# Reshaping a minibinder against a Tuber HIT-like protein

The target is a HIT-like protein from Tuber.

Target sequence: MLHPLEAFKDEEFLERVRTDAEELKGLVARELRRKICGGGAAASGEGVNWGAEVRVGVHAGPSMNHLHVHVISREGFSDRVKKRVHYNSFNTAFFVPLDELPLRTDDPRWEHHERARLLKMDYTCWRCGRGFKNSFAGIKQHVAEEFVEWKKALVEAGGGGDGRATSSFDASSSSG

Starting binder sequence: MLKEIQKEAKELIKNYDDNPFPKDAELFRKIDDEDYTIYIFIPPPEEDDDPIYIGLVIKLKKKQ

Backbone model:
Amino acid sequence: MLHPLEAFKDEEFLERVRTDAEELKGLVARELRRKICGGGAAASGEGVNWGAEVRVGVHAGPSMNHLHVHVISREGFSDRVKKRVHYNSFNTAFFVPLDELPLRTDDPRWEHHERARLLKMDYTCWRCGRGFKNSFAGIKQHVAEEFVEWKKALVEAGGGGDGRATSSFDASSSSG
Amino acid sequence: MLKEIQKEAKELIKNYDDNPFPKDAELFRKIDDEDYTIYIFIPPPEEDDDPIYIGLVIKLKKKQ
């Protein structure tokens, strides 16, 4: 059984994995832009840091025989998420970003009981922090609404900036 | 040869119940290094609201 927190104490190994993961982060970011912006003109989505909407990390618990690194866009939920362990493994501190590795020796996630606690936490929205206790239906419906708002915010930020650029350009034109 | 690589890849993700996203994942790339092998998986998205996911599964080759 391999423990990702132990394996990534090897800094040379971590750097090799981080390098590969950064390439894949770029692929996910480009695909996310295409998904959100409809694959339109090259200017569509230009103002958005799409890499910031992609997470790269590991689950804090040991895996069977292999290390798993996840490169995943930020939606936080989908119909594939069926139970608490699915949601909490990605939406609590049980998901450890590669940038936090190697973990400090005093990090509470080294303790089995802390990792178990994280997986069993009451549902909390990854985006706004609102709590839903044990209501899977509640968190599911809420995060579906947050997904719509998240997508709208990205579309607005990536609308090519034409309104602002036009206003700025008009002001520059009148002064220049 | 591709069929054997895909079978190997599916065995690597078969028992990973804590991660719902690699369902029906396919091997995109195999990177074979002296010390480890990296398998890169890309599951097809089924729904518009599914996250875009790439999984790296790393198998260590050598003993200390």

All structures and binding effects described here come from computation, and none has been measured.

## 1. Y53→L + L56→Y

Both positions lie on the binder's third strand. Y53 hydrogen-bonds to target H70 and rests against I72, while L56 meets target L24 and V69. Per the model, binding falls sharply relative to the starting design, which remains the current lead.

Leucine keeps target I72 but lacks the hydroxyl that bonded to H70. Y56 reaches further, to target V17, A21 and V71. The lost bond, crowding by the new ring, or both could be responsible.

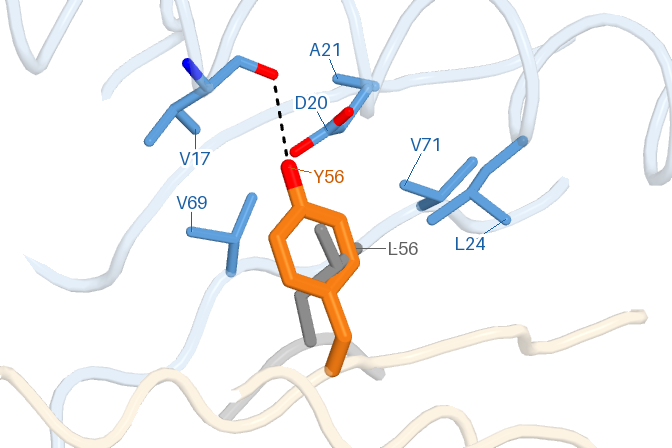
L56→Y beside target V17, A21, L24, V69 and V71, with the old side chain gray, the new one orange and target residues blue. Throughout, dashed lines are the polar contacts of just the one model drawn; a bond that most other predictions lack is treated as absent in the text.

## 2. F21→R + D33→G + D50→N + I58→A

In the binder's loops, F21 nestles among target I72, R80, V81 and F90, while D33 and D50 form salt bridges with target R16 and R80, respectively. Third-strand I58 touches target F13 and V17. The mutant is predicted to hold on far more loosely than the current lead and is dropped.

No reliable bound arrangement emerges. Stripping away hydrophobic contact and charge pairing together may leave too little to position the binder.

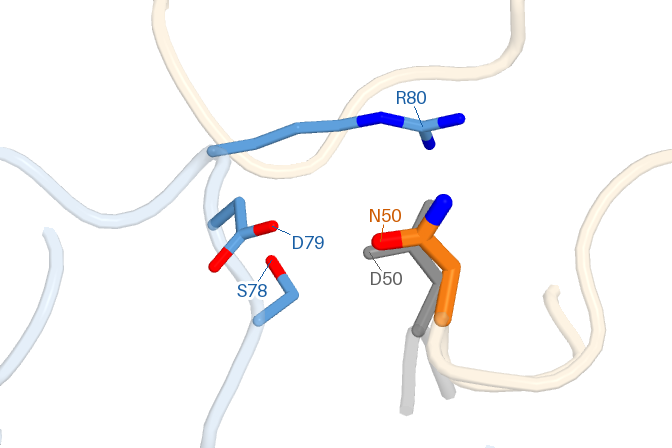
D50→N with target S78, D79 and R80.

## 3. R29→H + D50→H + I54→F + V57→Y

First-strand R29 grazes target E23, and loop residue D50 bonds to target K35, S78 and R80. On the third strand, I54 meets target L24 and V28, and V57 meets target H66 and H68. The computed verdict is much weaker binding, so the current lead stays.

H29 loses touch, and H50 trades the polar network for contact with target F147. Both new strand aromatics keep their neighbors, with F54 adding target L27. Losing the aspartate is a plausible cause, though it is not isolated.

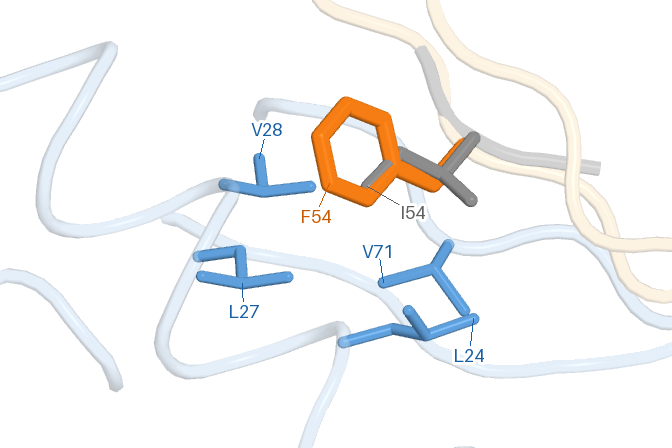
I54→F among target L24, L27, V28 and V71.

## 4. F21→P + D49→T

Binder F21 occupies the hydrophobic patch around target I72, V81 and F90, while loop residue D49 leans on target F147. This mutant is expected to engage the target less tightly than the current lead and is set aside.

T49 preserves its contact, but P21 sits by target H68 instead, and binder N19 loses target H70 and F90. Vacating the patch seems the likelier cost.

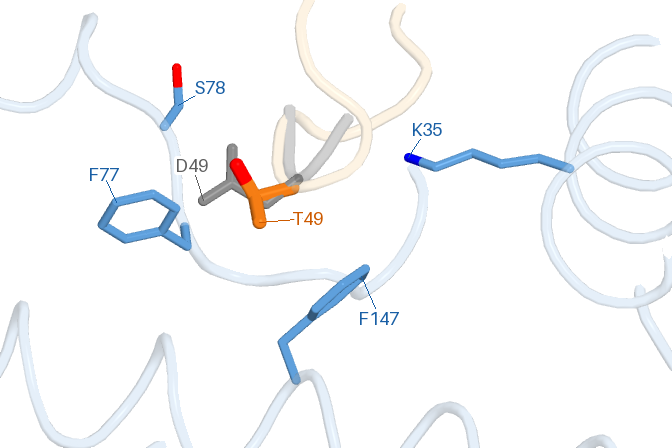
D49→T near target K35, F77, S78 and F147.

## 5. F21→M + D35→N

These loop replacements affect the ring beside target F90 and the salt bridge from binder D35 to target R16. Modelled recognition is poorer than in the current lead, which is kept.

Neither new residue makes a lasting contact, and the binder shifts position. Methionine is hydrophobic but may be a poor substitute for a flat ring, while neutral asparagine cannot form a salt bridge.

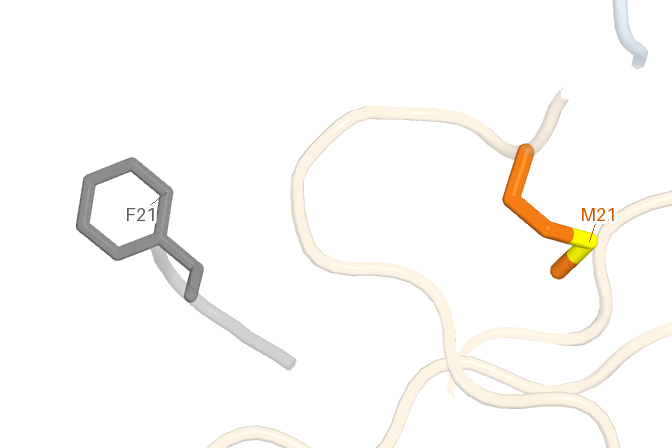
F21→M, with the old binder laid onto the new pose and no target residue close enough to draw.

## 6. D17→N + I58→L

Loop residue D17 has no consistent partner. I58 touches target F13 and V17, and its backbone pairs with target L67. When these replacements enter the current lead, predicted binding declines, so neither is retained.

N17 is also unengaged. L58 keeps target F13 and the backbone pairing but exchanges V17 for side-chain contact with L67. Isoleucine branches closer to the backbone, a shape that favors strands and may fit better here.

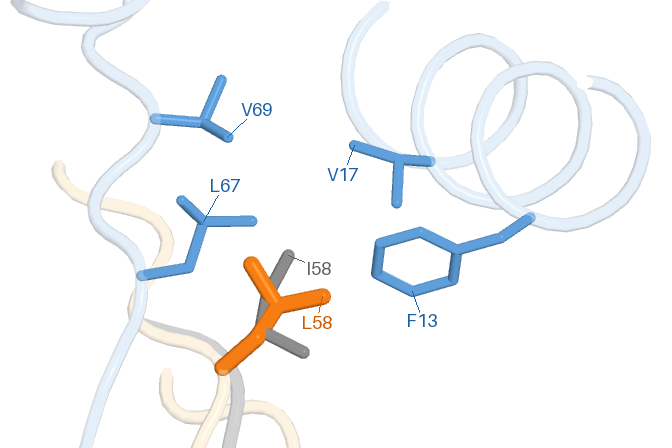
I58→L among target F13, V17, L67 and V69.

## 7. P22→G + D49→G

In the binder's loops, P22 makes no lasting target contact and D49 lies against target F147. Per the model, binding moves upward, and this mutant becomes the current lead.

G22 remains unengaged and G49 only skims the surface, while neighboring binder D48 takes up contact with target F147. Glycine permits backbone angles that other residues resist, so either loop may settle more comfortably.

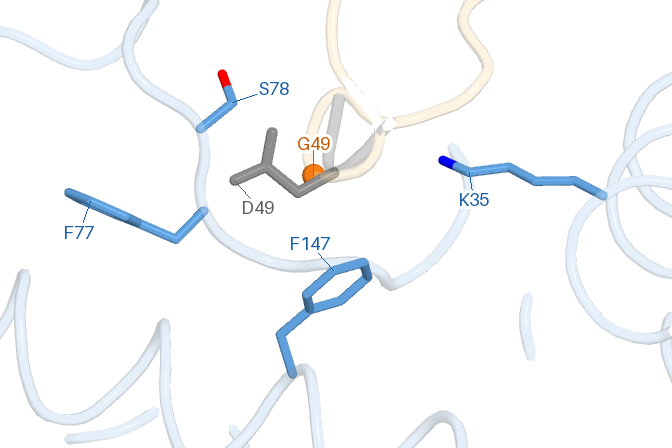
D49→G near target K35, F77, S78 and F147.

## 8. F21→Q + L60→D

Binder F21 covers target I72, V81 and F90, while third-strand L60 meets target L2 and F13. The mutant is predicted to grip more loosely than the current lead and goes no further.

Q21 merely brushes target R80, and D60 has no stable partner. Polar side chains are costly to pull out of water, which probably makes them unsuitable for these hydrophobic surfaces.

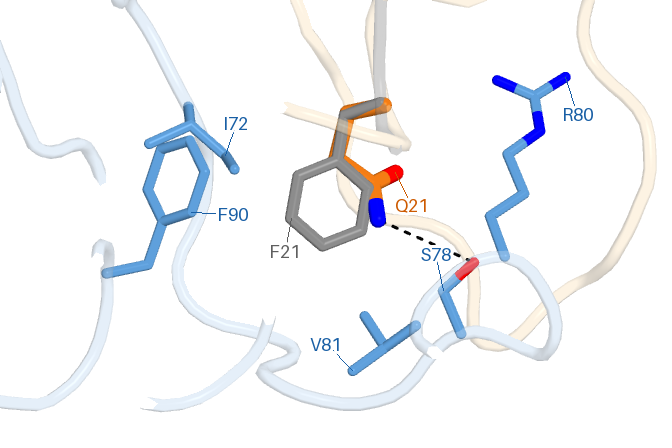
F21→Q with target I72, R80, V81 and F90.

## 9. D33→E + P43→A + G55→I + K62→E

Binder D33 pairs with target R16, and third-strand G55 grazes target V69. Second-strand P43 and loop residue K62 have no steady partners. The computed call is improved binding, and all four replacements pass into the current lead.

I55 now rests on target H68, and binder Y53 gains target F90. The other new residues make no lasting contacts, so the position 33 salt bridge is absent here. Isoleucine may both add surface and steady the strand, although its share of the gain is unknown.

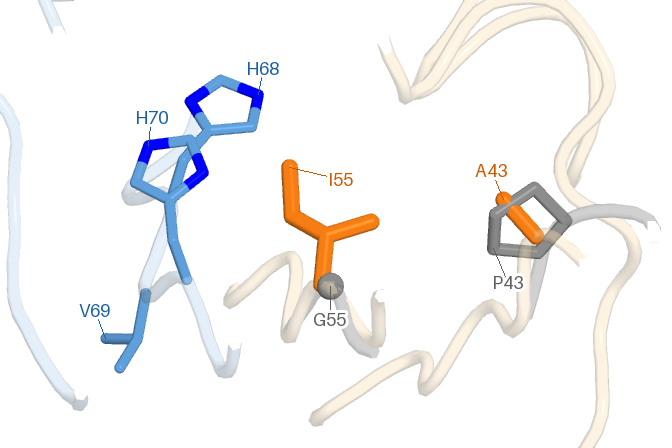
G55→I and P43→A with target H68, V69 and H70.

## 10. I13→K + P44→I

Neither helical I13 nor loop residue P44 consistently touches the target in the current lead. The mutant is expected to engage about as tightly, and the current lead stands.

K13 stays free, while I44 meets target E31. The backbones of binder P45 and E47 bond to target K35, but binder Y16 loses contacts and E46 loses its salt bridge to target R80. Gains and losses may cancel.

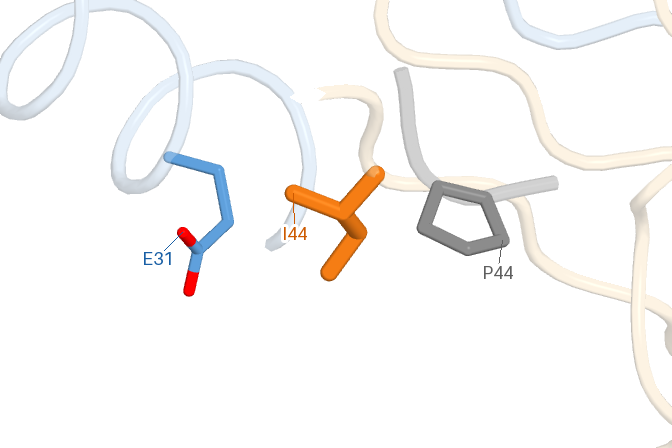
P44→I beside target E31.

## 11. L12→N + D50→M + I52→N + V57→Y

Helical L12 touches target H66, and strand residue V57 touches target H66 and H68. Binder D50 bonds to target S78 and R80, while loop residue I52 lies against target V28, E31 and L32. Predicted recognition is poorer than in the current lead, so the mutant is discarded.

N12 and Y57 hydrogen-bond to target H68 and H66, respectively. However, M50 loses the side-chain bonds, and N52 keeps only its backbone links to target S73. The new bonds apparently cannot repay the lost charge pairing and hydrophobic contact.

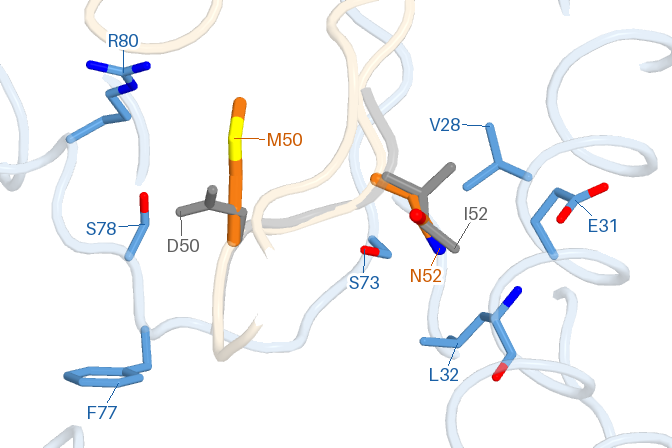
I52→N and D50→M with target V28, E31, L32, S73, S78 and R80.

## 12. I13→K + F28→L

Helical I13 and first-strand F28 both lack steady target contacts. With these replacements, modelled binding holds roughly steady, and the current lead is unchanged.

Neither new side chain finds a partner, which suggests that both positions have some latitude.

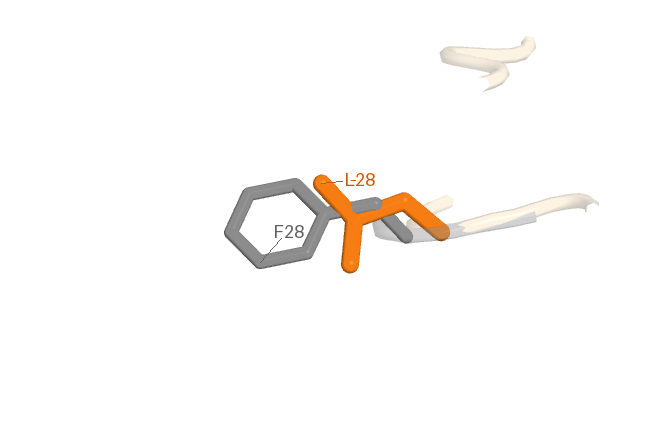
F28→L, with no target residue close enough to draw.

## 13. Q6→E + P44→I + E47→K + K59→Y

Helical Q6 and loop residue P44 are unengaged. Loop residue E47 sits near target D79, another negative charge, and third-strand K59 touches target H66. Per the model, binding rises, making this mutant the current lead.

K47 forms a salt bridge with target D79 and a backbone bond to target K35. I44 meets target E31, Y59 keeps target H66, and E6 stays free. Binder D17 also picks up target K83 and H86. Turning repulsion into attraction is an appealing explanation, but E47→K is never tested alone.

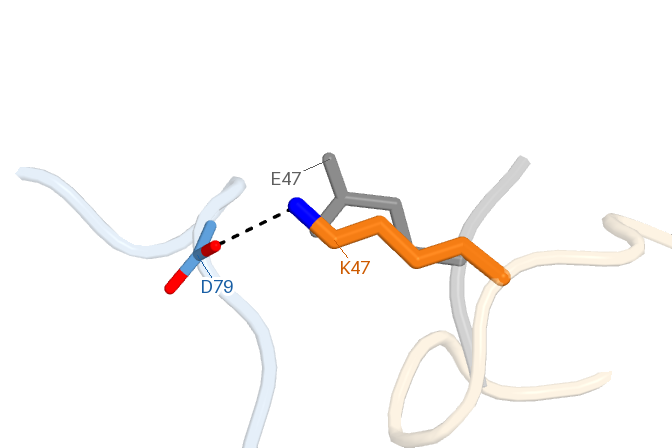
E47→K beside target D79.

## 14. D17→A + D18→F + I52→L + Y59→F

Binder D17 bonds to target K83 and H86, and its loop neighbor D18 bonds to target S63 and touches V85. I52 lies against target V28, E31 and L32, and Y59 against target H66. The mutant is predicted to hold on far more loosely than the current lead and is dropped.

L52 and F59 preserve their contacts. A17 gives up its bonds, and F18 moves to target V81, H86 and F90. Disruption of this polar loop is the most visible explanation, though leucine's shape could also matter.

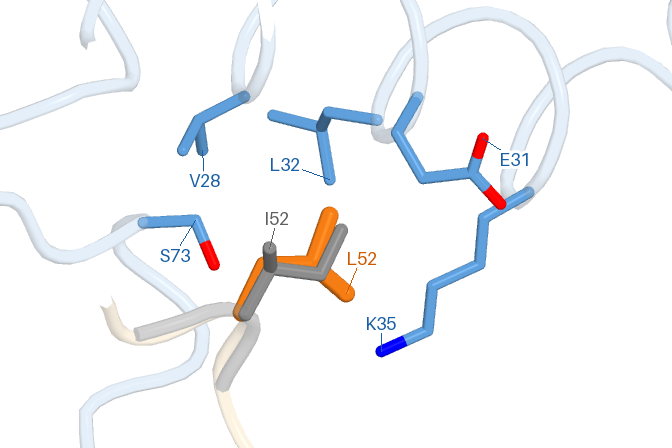
I52→L with target V28, E31, L32, K35 and S73.

## 15. Y36→W + D50→K + L56→Q + I58→L

Second-strand Y36 touches target F13 and hydrogen-bonds to R16, while binder D50 pairs with target R80. L56 and I58 attach the third strand to target L24, V69, F13, V17 and L67. The computed verdict is greatly weakened binding, leaving the current lead in place.

The binder shifts, and positions 56 and 58 lose their backbone pairing. Q56 turns to target H70, W36 loses target R16, and K50 retains only a contact with target F147. Lysine is probably unwelcome near target R80, but several anchors fail together.

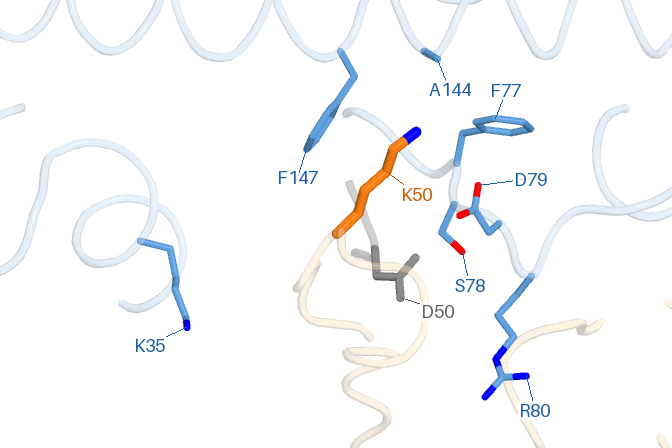
D50→K near target K35, S78, D79, R80 and F147.

## 16. I44→N + P51→Q + I52→V + L60→W

In one binder loop, I44 touches target E31, P51 touches target I72, and I52 touches target V28, E31 and L32. Strand residue L60 meets target F13. The mutant is expected to engage less tightly than the current lead and is not kept.

N44 bonds to target E31 and K35, Q51 adds target E75, and W60 adds target L2. The shorter V52 exchanges target L32 for K35, and the backbones of binder K47 and D50 lose their bonds to K35. The loop may be less well seated despite its added contacts.

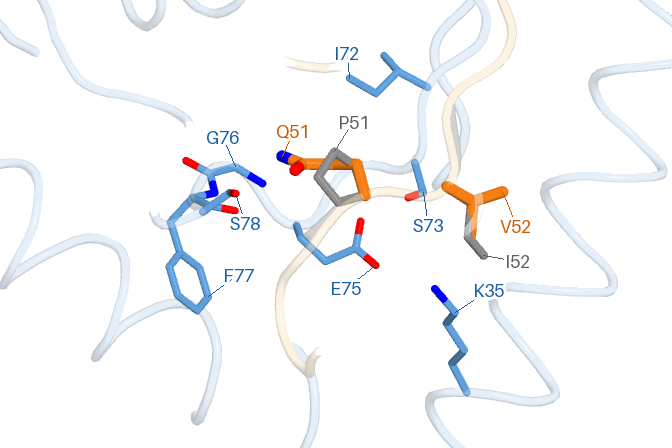
I52→V and P51→Q with target K35, I72, S73 and E75.

## 17. L12→A + I13→K + Y16→G + G49→N

On the binder's helix, L12 touches target H66 and I13 grazes target M64. Loop residue Y16 meets target M64 and bonds to H68, while G49 skims the surface around target F77 and F147. Modelled recognition is poorer, so the current lead remains.

A12 and K13 are unengaged, G16 scarcely reaches target H68, and binder D17 and D18 lose their polar bonds. N49 contacts target F77 and F147. Either the trimmed side chains or the loss of glycine's flexibility could be costly.

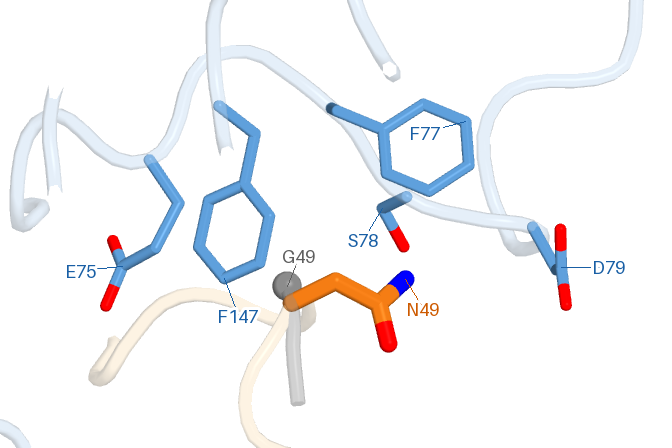
G49→N near target E75, F77, S78, D79 and F147.

## 18. L12→A + Y16→G

This pair from the previous mutant again trims the binder side chains that meet target H66, M64 and H68. Introduced by themselves, the two replacements leave predicted binding about level, and the current lead is retained.

A12 and binder I13 now touch target M64, and binder E8 reaches target H66, perhaps compensating. The previous decline therefore seems to require I13→K or G49→N. Since I13→K appears in two neutral mutants, G49→N is the stronger suspect.

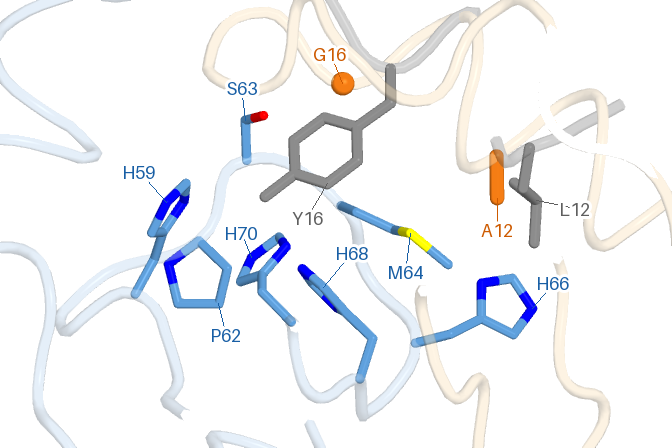
Y16→G and L12→A with target S63, M64, H66 and H68.

## What the target wants

The best design is mutant 13, which also carries the replacements from mutants 7 and 9. It is predicted to bind far better than the starting design, with a confidently modelled interface.

Final binder sequence: MLKEIEKEAKELIKNYDDNPFGKDAELFRKIDEEDYTIYIFIAIPEKDGDPIYIILVIYLKEKQ

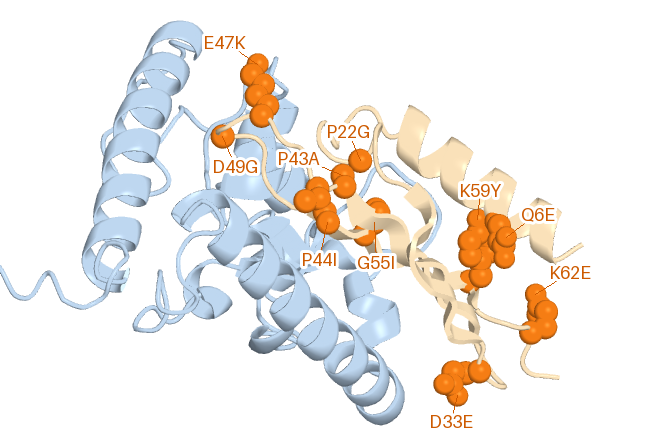
The whole final complex, with the target pale blue, the binder pale orange and side chains that differ from the start as orange spheres.

The predictions favor a binder strand whose backbone at I52, I54, L56 and I58 pairs with target S73, V71, V69 and L67. Aliphatic side chains at these positions cover target F13, V17, L24, V28 and L32, with L60 extending the patch. Binder Y53 and I55 suit target H70 and H68, and position 21 favors phenylalanine against target I72, V81 and F90.

Around this core, the predictions favor complementary charges: binder D50 with target R80, K47 with target D79, D17 with target K83, and acidic residues at 33 and 35 with target R16. Glycine appears to suit binder position 49, while positions 12, 13, 16 and 28 look more tolerant.

Avoid polar residues at the hydrophobic anchors, and be wary even of similar-looking substitutes for I52 and I58. Every mutant that replaces F21 or D50 is predicted to bind more weakly. Because replacements always come in groups, these preferences remain inferences.